Substitutions in a minibinder against an Acidithiobacillus DUF4160 protein

The starting design is a 92-residue minibinder that lays its fifth helix against a helix and neighbouring loops of the target, a DUF4160 domain-containing protein from Acidithiobacillus. All structures and binding effects described here are computed, not measured.

Target sequence: MPELARFYGIVIAMFWRDYLPSHFRVYYAGQEAEIGPDGTLLAGSLPWRALLLREEWRCPHLDEWKADRERASRKEPMEPIPPLE

Starting binder sequence: QSSVDELIEVLKSPEFKATIGKIDKDMADDMLDKVLKMNGLSSPDSKAAAGKLLDLARKAAEGKVDLSNPNKLKNEFAVLYAALKYEAKKAQ

Along binder helix 5, Asn71 rests on target Ser45 and Lys74 on target Leu51. Binder Asn75 hydrogen-bonds to the target's Gly39 backbone and Arg54 while touching Leu41 and Leu51. Further along the binder, Ala78 meets target Trp48 and Leu51, Val79 meets target Gly39 and Glu55, Ala82 meets target Glu55, and Tyr86 covers target Cys59 and Pro60. This design is the initial baseline, and each variant is made from and compared with the baseline of the moment.

The first variant has leucine in place of binder Ala82, whose methyl group lies against target Glu55. Predicted affinity falls sharply. The binder no longer takes up a reliable position, which suggests that there is too little room between the two helices for a large branched side chain.

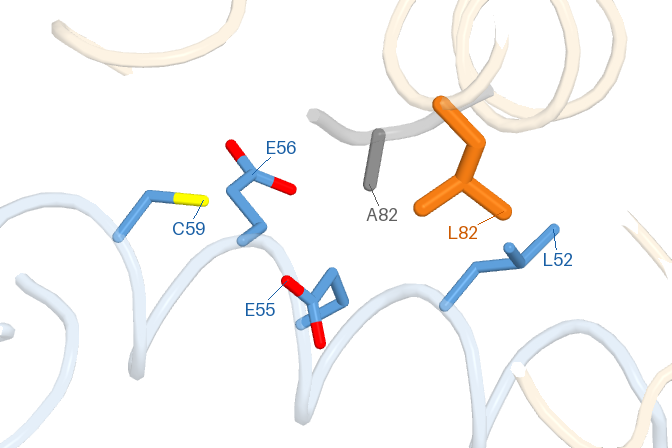
Leucine (orange) in place of binder Ala82 (gray), with target Leu52, Glu55, Glu56 and Cys59 in blue. These views use one predicted model apiece and draw its polar contacts as dashes; a bond that most other predictions lack is treated as absent in the text.

Methionine in place of binder Lys74 changes a helix 5 residue that leans on target Leu51. Predicted affinity is essentially unchanged, and the baseline stays. The methionine reaches both Trp48 and Leu51 of the target. Binder Asn71 gains a hydrogen bond to the target Leu46 backbone, and target Glu56 gains a contact with binder Ala82 and a salt bridge with binder Lys85. These additions bring no evident benefit in this design.

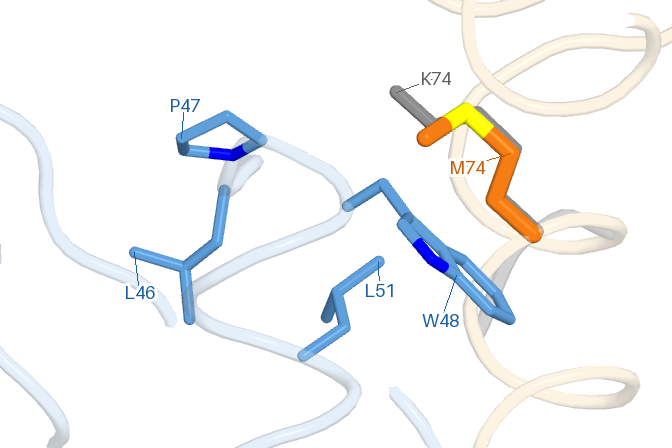
Methionine in place of binder Lys74, with target Leu46, Pro47, Trp48 and Leu51.

Glutamate in place of binder Ala83 puts a charge at a helix 5 position that only grazes target Cys59. This variant comes out far ahead in the prediction and becomes the baseline. The glutamate itself still makes little contact, but binder helix 3 now engages target Trp48: Met27 and Met31 lie against it, and Asp30 forms a hydrogen bond to it. The benefit is probably indirect, although the contacts do not show how position 83 brings it about.

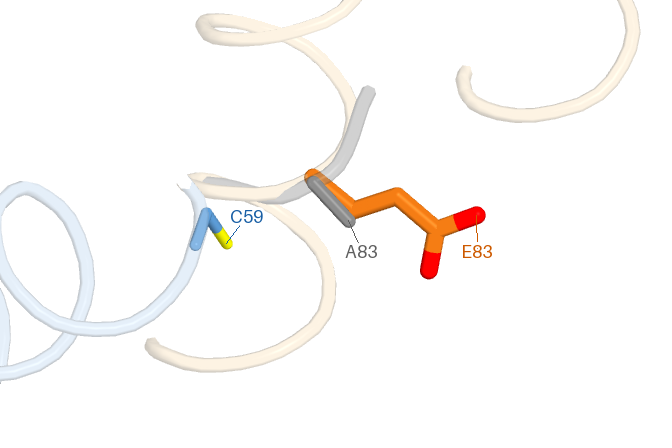
Glutamate in place of binder Ala83, with target Cys59.

Binder Asn75 hydrogen-bonds to the target's Gly39 backbone and Arg54 and touches its Leu41. Leucine in its place is predicted to weaken binding greatly, and no dependable bound arrangement emerges. Leucine is close to asparagine in size, but its side chain can neither donate nor accept a hydrogen bond, so the loss of this polar anchor is the likely cause.

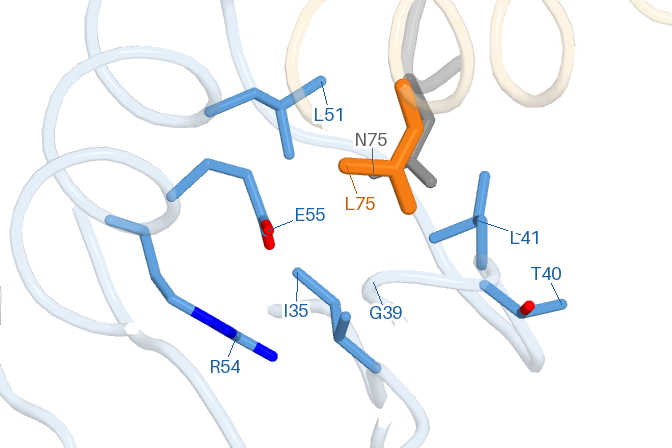
Leucine in place of binder Asn75, with target residues including Gly39, Leu41, Leu51 and Arg54.

Valine in place of binder Ala60 enlarges a helix 4 residue that has no consistent contact with the target. The variant comes out level in the prediction and is not kept. Valine also stays clear of the target, while binder Lys74 picks up a hydrogen bond to the target Leu46 backbone. The fold appears to accommodate the added bulk.

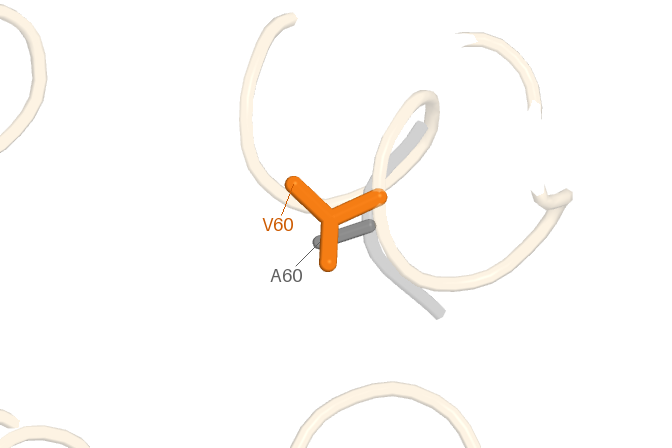
Valine in place of binder Ala60, with no target residue near enough to show.

The next substitution is tyrosine in place of binder Ala78, which sits against target Leu51 in the middle of the helix 5 contact face. Predicted affinity decreases steeply. The binder cannot be placed with confidence, probably because an aromatic ring does not fit where alanine lets the helices approach closely.

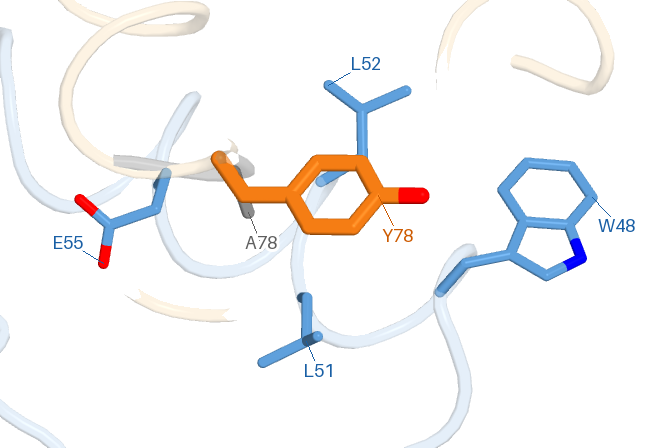
Tyrosine in place of binder Ala78, with target Trp48, Leu51, Leu52 and Glu55.

Isoleucine in place of binder Phe77 alters a helix 5 contact with target Trp48. The variant comes out far behind in the prediction. Isoleucine still touches the tryptophan, and binder Lys72 reaches target Leu41, but binder Met27, Asp30 and Met31 all lose their hold on Trp48. The flat phenyl ring may shape the site around the tryptophan in a way that a smaller, branched side chain cannot.

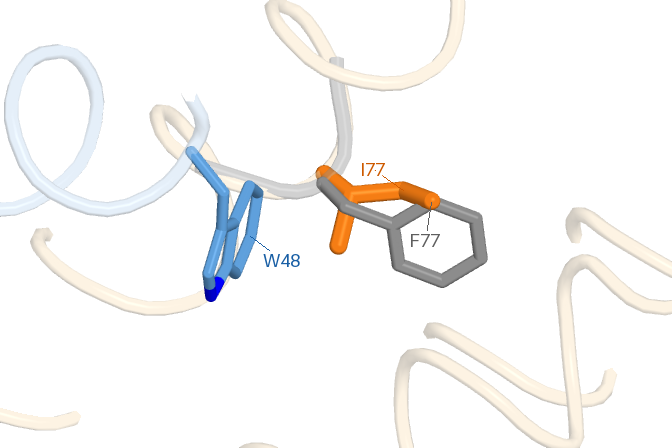
Isoleucine in place of binder Phe77, with target Trp48.

On binder helix 3, Met27 rests against target Trp48. With leucine in its place, predicted affinity holds steady, and the baseline keeps methionine. Leucine makes the same contact, suggesting that a hydrophobic side chain of similar size is enough and that the sulfur is dispensable.

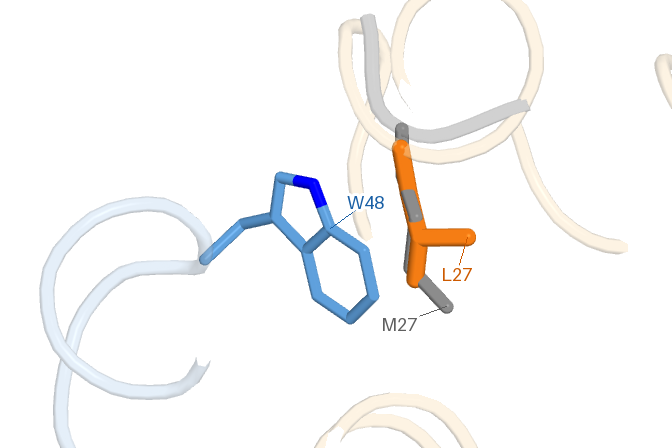
Leucine in place of binder Met27, with target Trp48.

Methionine in place of binder Asp30 replaces a helix 3 residue that touches and hydrogen-bonds to target Trp48 and forms a salt bridge with target Arg49. Predicted affinity falls a long way. Methionine finds no stable partner, binder Met27 and Met31 leave Trp48, and binder Lys34 leaves target Leu52, although binder Asn75 gains contact with target Leu51. The carboxylate's polar interactions seem to hold helix 3 against the target.

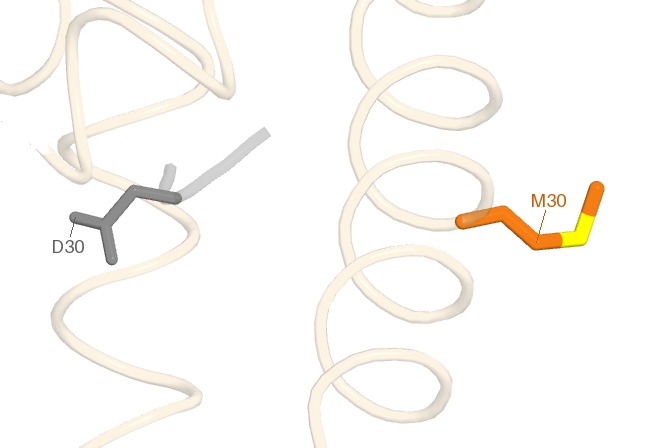
Methionine in place of binder Asp30, with the previous binder overlaid on the new pose and no target residue in range.

Tyrosine in place of binder Glu83 revisits the position that just brushes target Cys59. The substitution is predicted to weaken binding substantially. Tyrosine makes equally little contact, and helix 3 loses its interactions with target Trp48, while binder Lys74 gains a hydrogen bond to the target Leu46 backbone. Since neither alanine nor tyrosine supports the helix 3 contacts, glutamate's charge may matter more than its size.

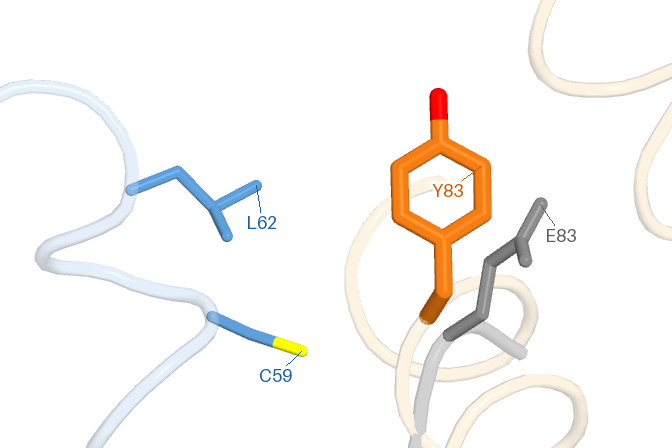
Tyrosine in place of binder Glu83, with target Cys59 and Leu62.

Another variant carries aspartate in place of binder Met27, a neighbour of target Trp48. It comes out well behind in the prediction. Aspartate makes no lasting target contact, binder Lys34 and Lys85 part from target Leu52 and Glu56 respectively, and binder Lys72 meets target Leu41. A short, charged side chain presumably cannot cover the indole ring as methionine and leucine do.

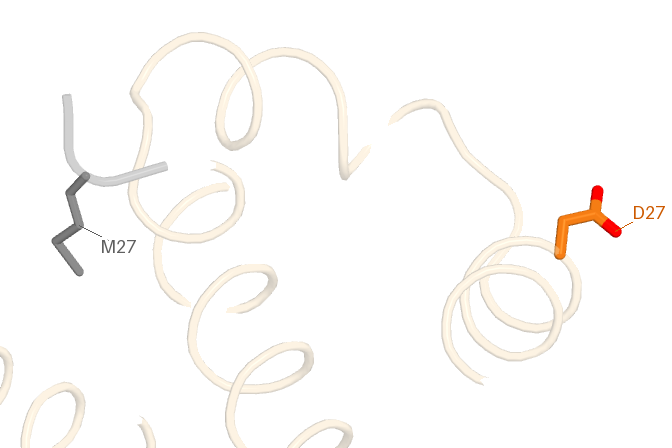
Aspartate in place of binder Met27, with the previous binder overlaid on the new pose and no target residue in range.

Binder Glu76 lies on helix 5 without a regular partner on the target. With alanine in its place, predicted affinity decreases greatly. Alanine has no partner either, and the only new contact is a hydrogen bond from binder Lys74 to the target Leu46 backbone. The contacts do not explain this result; the glutamate may have a role within the binder.

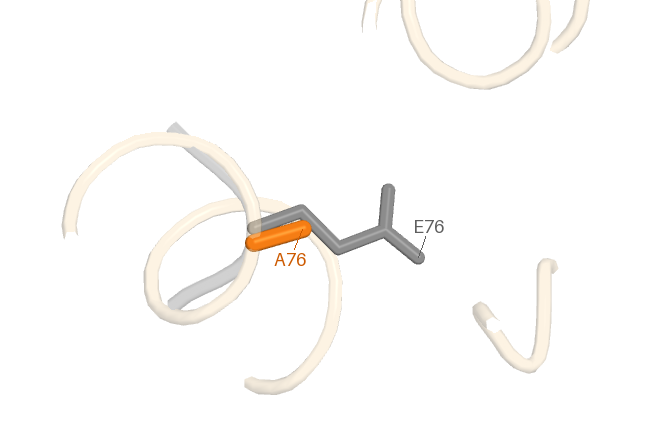
Alanine in place of binder Glu76, with no target residue near enough to show.

Asparagine in place of binder Lys34 changes a helix 3 residue that lies on target Leu52, close to the like charge of target Arg49. Predicted affinity stays about the same, and lysine is retained. Asparagine has no steady contact with the target, so relief of charge repulsion may offset the lost packing.

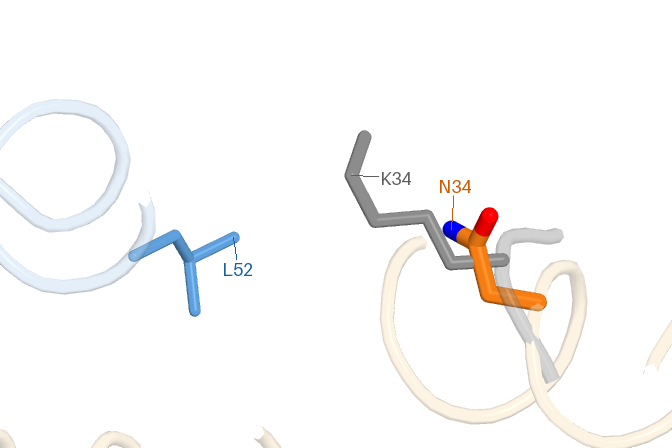
Asparagine in place of binder Lys34, with target Leu52.

Methionine in place of binder Lys74, which touches target Leu51, is now tested on the baseline containing Glu83. Predicted affinity rises, and this variant becomes the baseline. Methionine spans target Trp48 and Leu51, binder Asn71 touches target Leu41 and hydrogen-bonds to the Leu46 backbone, and binder Asn75 meets target Leu51. The same substitution is neutral in the starting design, so its hydrophobic contact may pay off only once helix 3 also closes around the tryptophan.

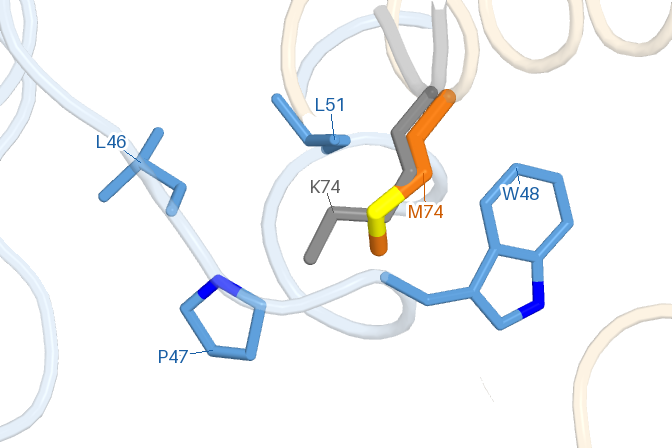
Methionine in place of binder Lys74, alongside target Leu46, Pro47, Trp48 and Leu51.

In this baseline, binder Asp30 still hydrogen-bonds to target Trp48. Arginine in its place is predicted to weaken binding severely. The arginine settles on no target residue, binder Met27 and Met31 lose Trp48, and binder Lys34 loses target Leu52. Like methionine, arginine probably cannot stand in for the carboxylate as a hydrogen-bond acceptor, and it may also be repelled by target Arg49.

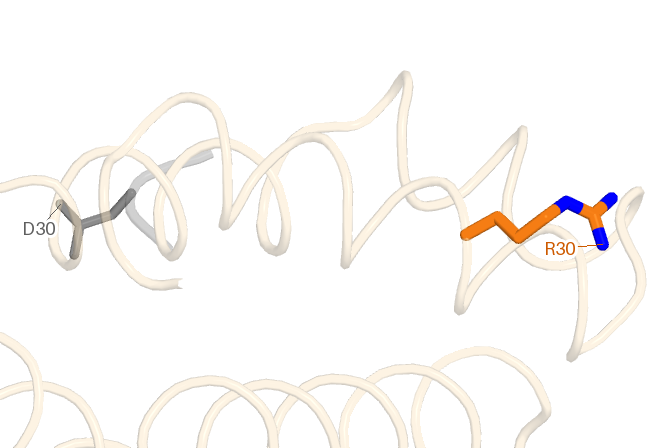
Arginine in place of binder Asp30, with the previous binder overlaid on the new pose and no target residue in range.

Arginine in place of binder Met27 brings a long, basic side chain to another contact with target Trp48. Predicted affinity falls steeply. Arginine makes no consistent contact, and binder Asp30, Met31 and Lys34 also disengage. Both charges tried here fare poorly while leucine is tolerated, which points to a need for hydrophobic character.

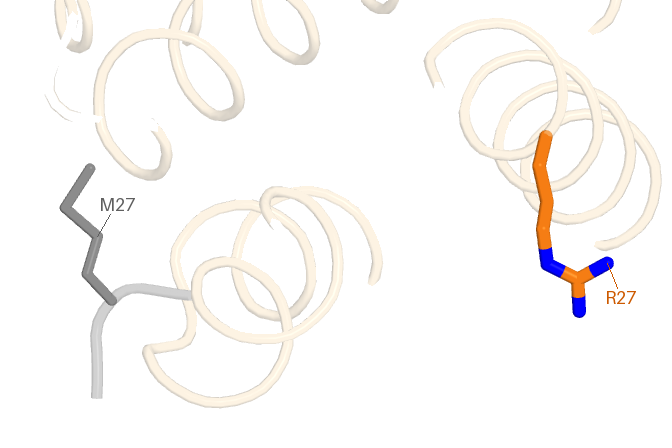
Arginine in place of binder Met27, with the previous binder overlaid on the new pose and no target residue in range.

Glutamine in place of binder Lys34 puts a neutral amide where lysine meets target Leu52. The variant comes out far behind in the prediction. Glutamine does not keep that contact, and binder Met27, Asp30 and Met31 separate from target Trp48. Lysine may help seat helix 3 in this baseline, though the contacts leave unclear why asparagine is tolerated in the earlier one.

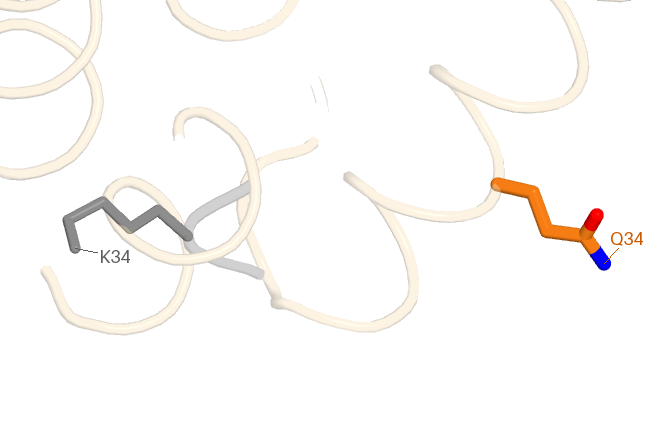
Glutamine in place of binder Lys34, with the previous binder overlaid on the new pose and no target residue in range.

Threonine in place of binder Lys34 sets a short, branched side chain at the same contact with target Leu52. Predicted affinity decreases, though less than with glutamine. Threonine has no stable target contact, binder Lys85 stops packing against target Glu56, and binder Tyr81 gains contact with target Trp48. Losing the Leu52 contact may contribute, but cannot be the whole reason, since asparagine loses it too.

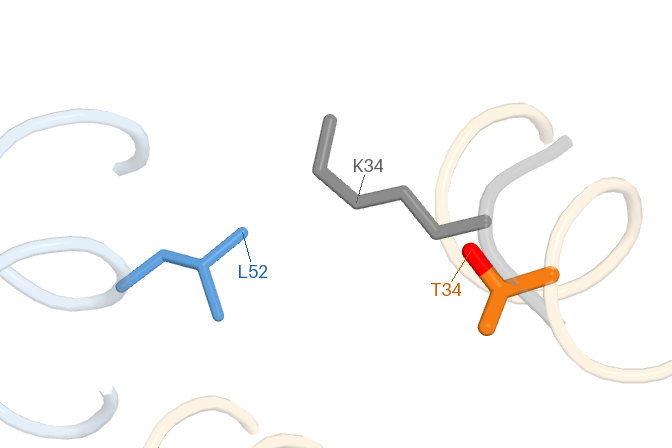
Threonine in place of binder Lys34, with target Leu52.

The best design overall carries glutamate in place of Ala83 and methionine in place of Lys74. It comes out far ahead of the starting design in the prediction, and its interface is modelled with confidence.

Final binder sequence: QSSVDELIEVLKSPEFKATIGKIDKDMADDMLDKVLKMNGLSSPDSKAAAGKLLDLARKAAEGKVDLSNPNKLMNEFAVLYAELKYEAKKAQ

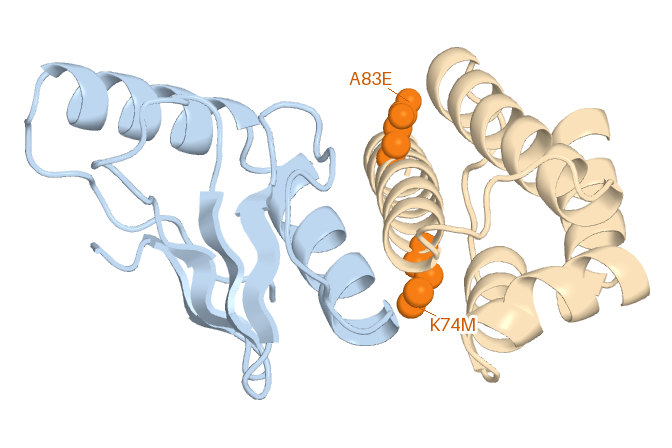
The final complex, with the target in pale blue, the binder in pale orange and the side chains of binder Met74 and Glu83 as orange spheres.

The predictions favor a binder that surrounds target Trp48 from two helices. On binder helix 3, this calls for methionine or leucine at 27 and a hydrogen-bonding aspartate at 30, with Met31 alongside. On helix 5, it calls for the aromatic ring of Phe77 and, when Glu83 is present, methionine at 74 to cover target Trp48 and Leu51. The same helix needs Asn75 for hydrogen bonds to target Gly39 and Arg54, and small alanines at 78 and 82. Binder Asn71, Val79, Tyr81, Lys85 and Tyr86 complete the interface, but like Met31 they are untested.

Glutamates at binder positions 76 and 83 are favored despite having little or no direct contact, and lysine is the safest choice at 34. The changes to avoid, according to the predictions, are bulk at 78 or 82, charge at 27, and removal of the ring at 77, the amide at 75 or the carboxylate at 30.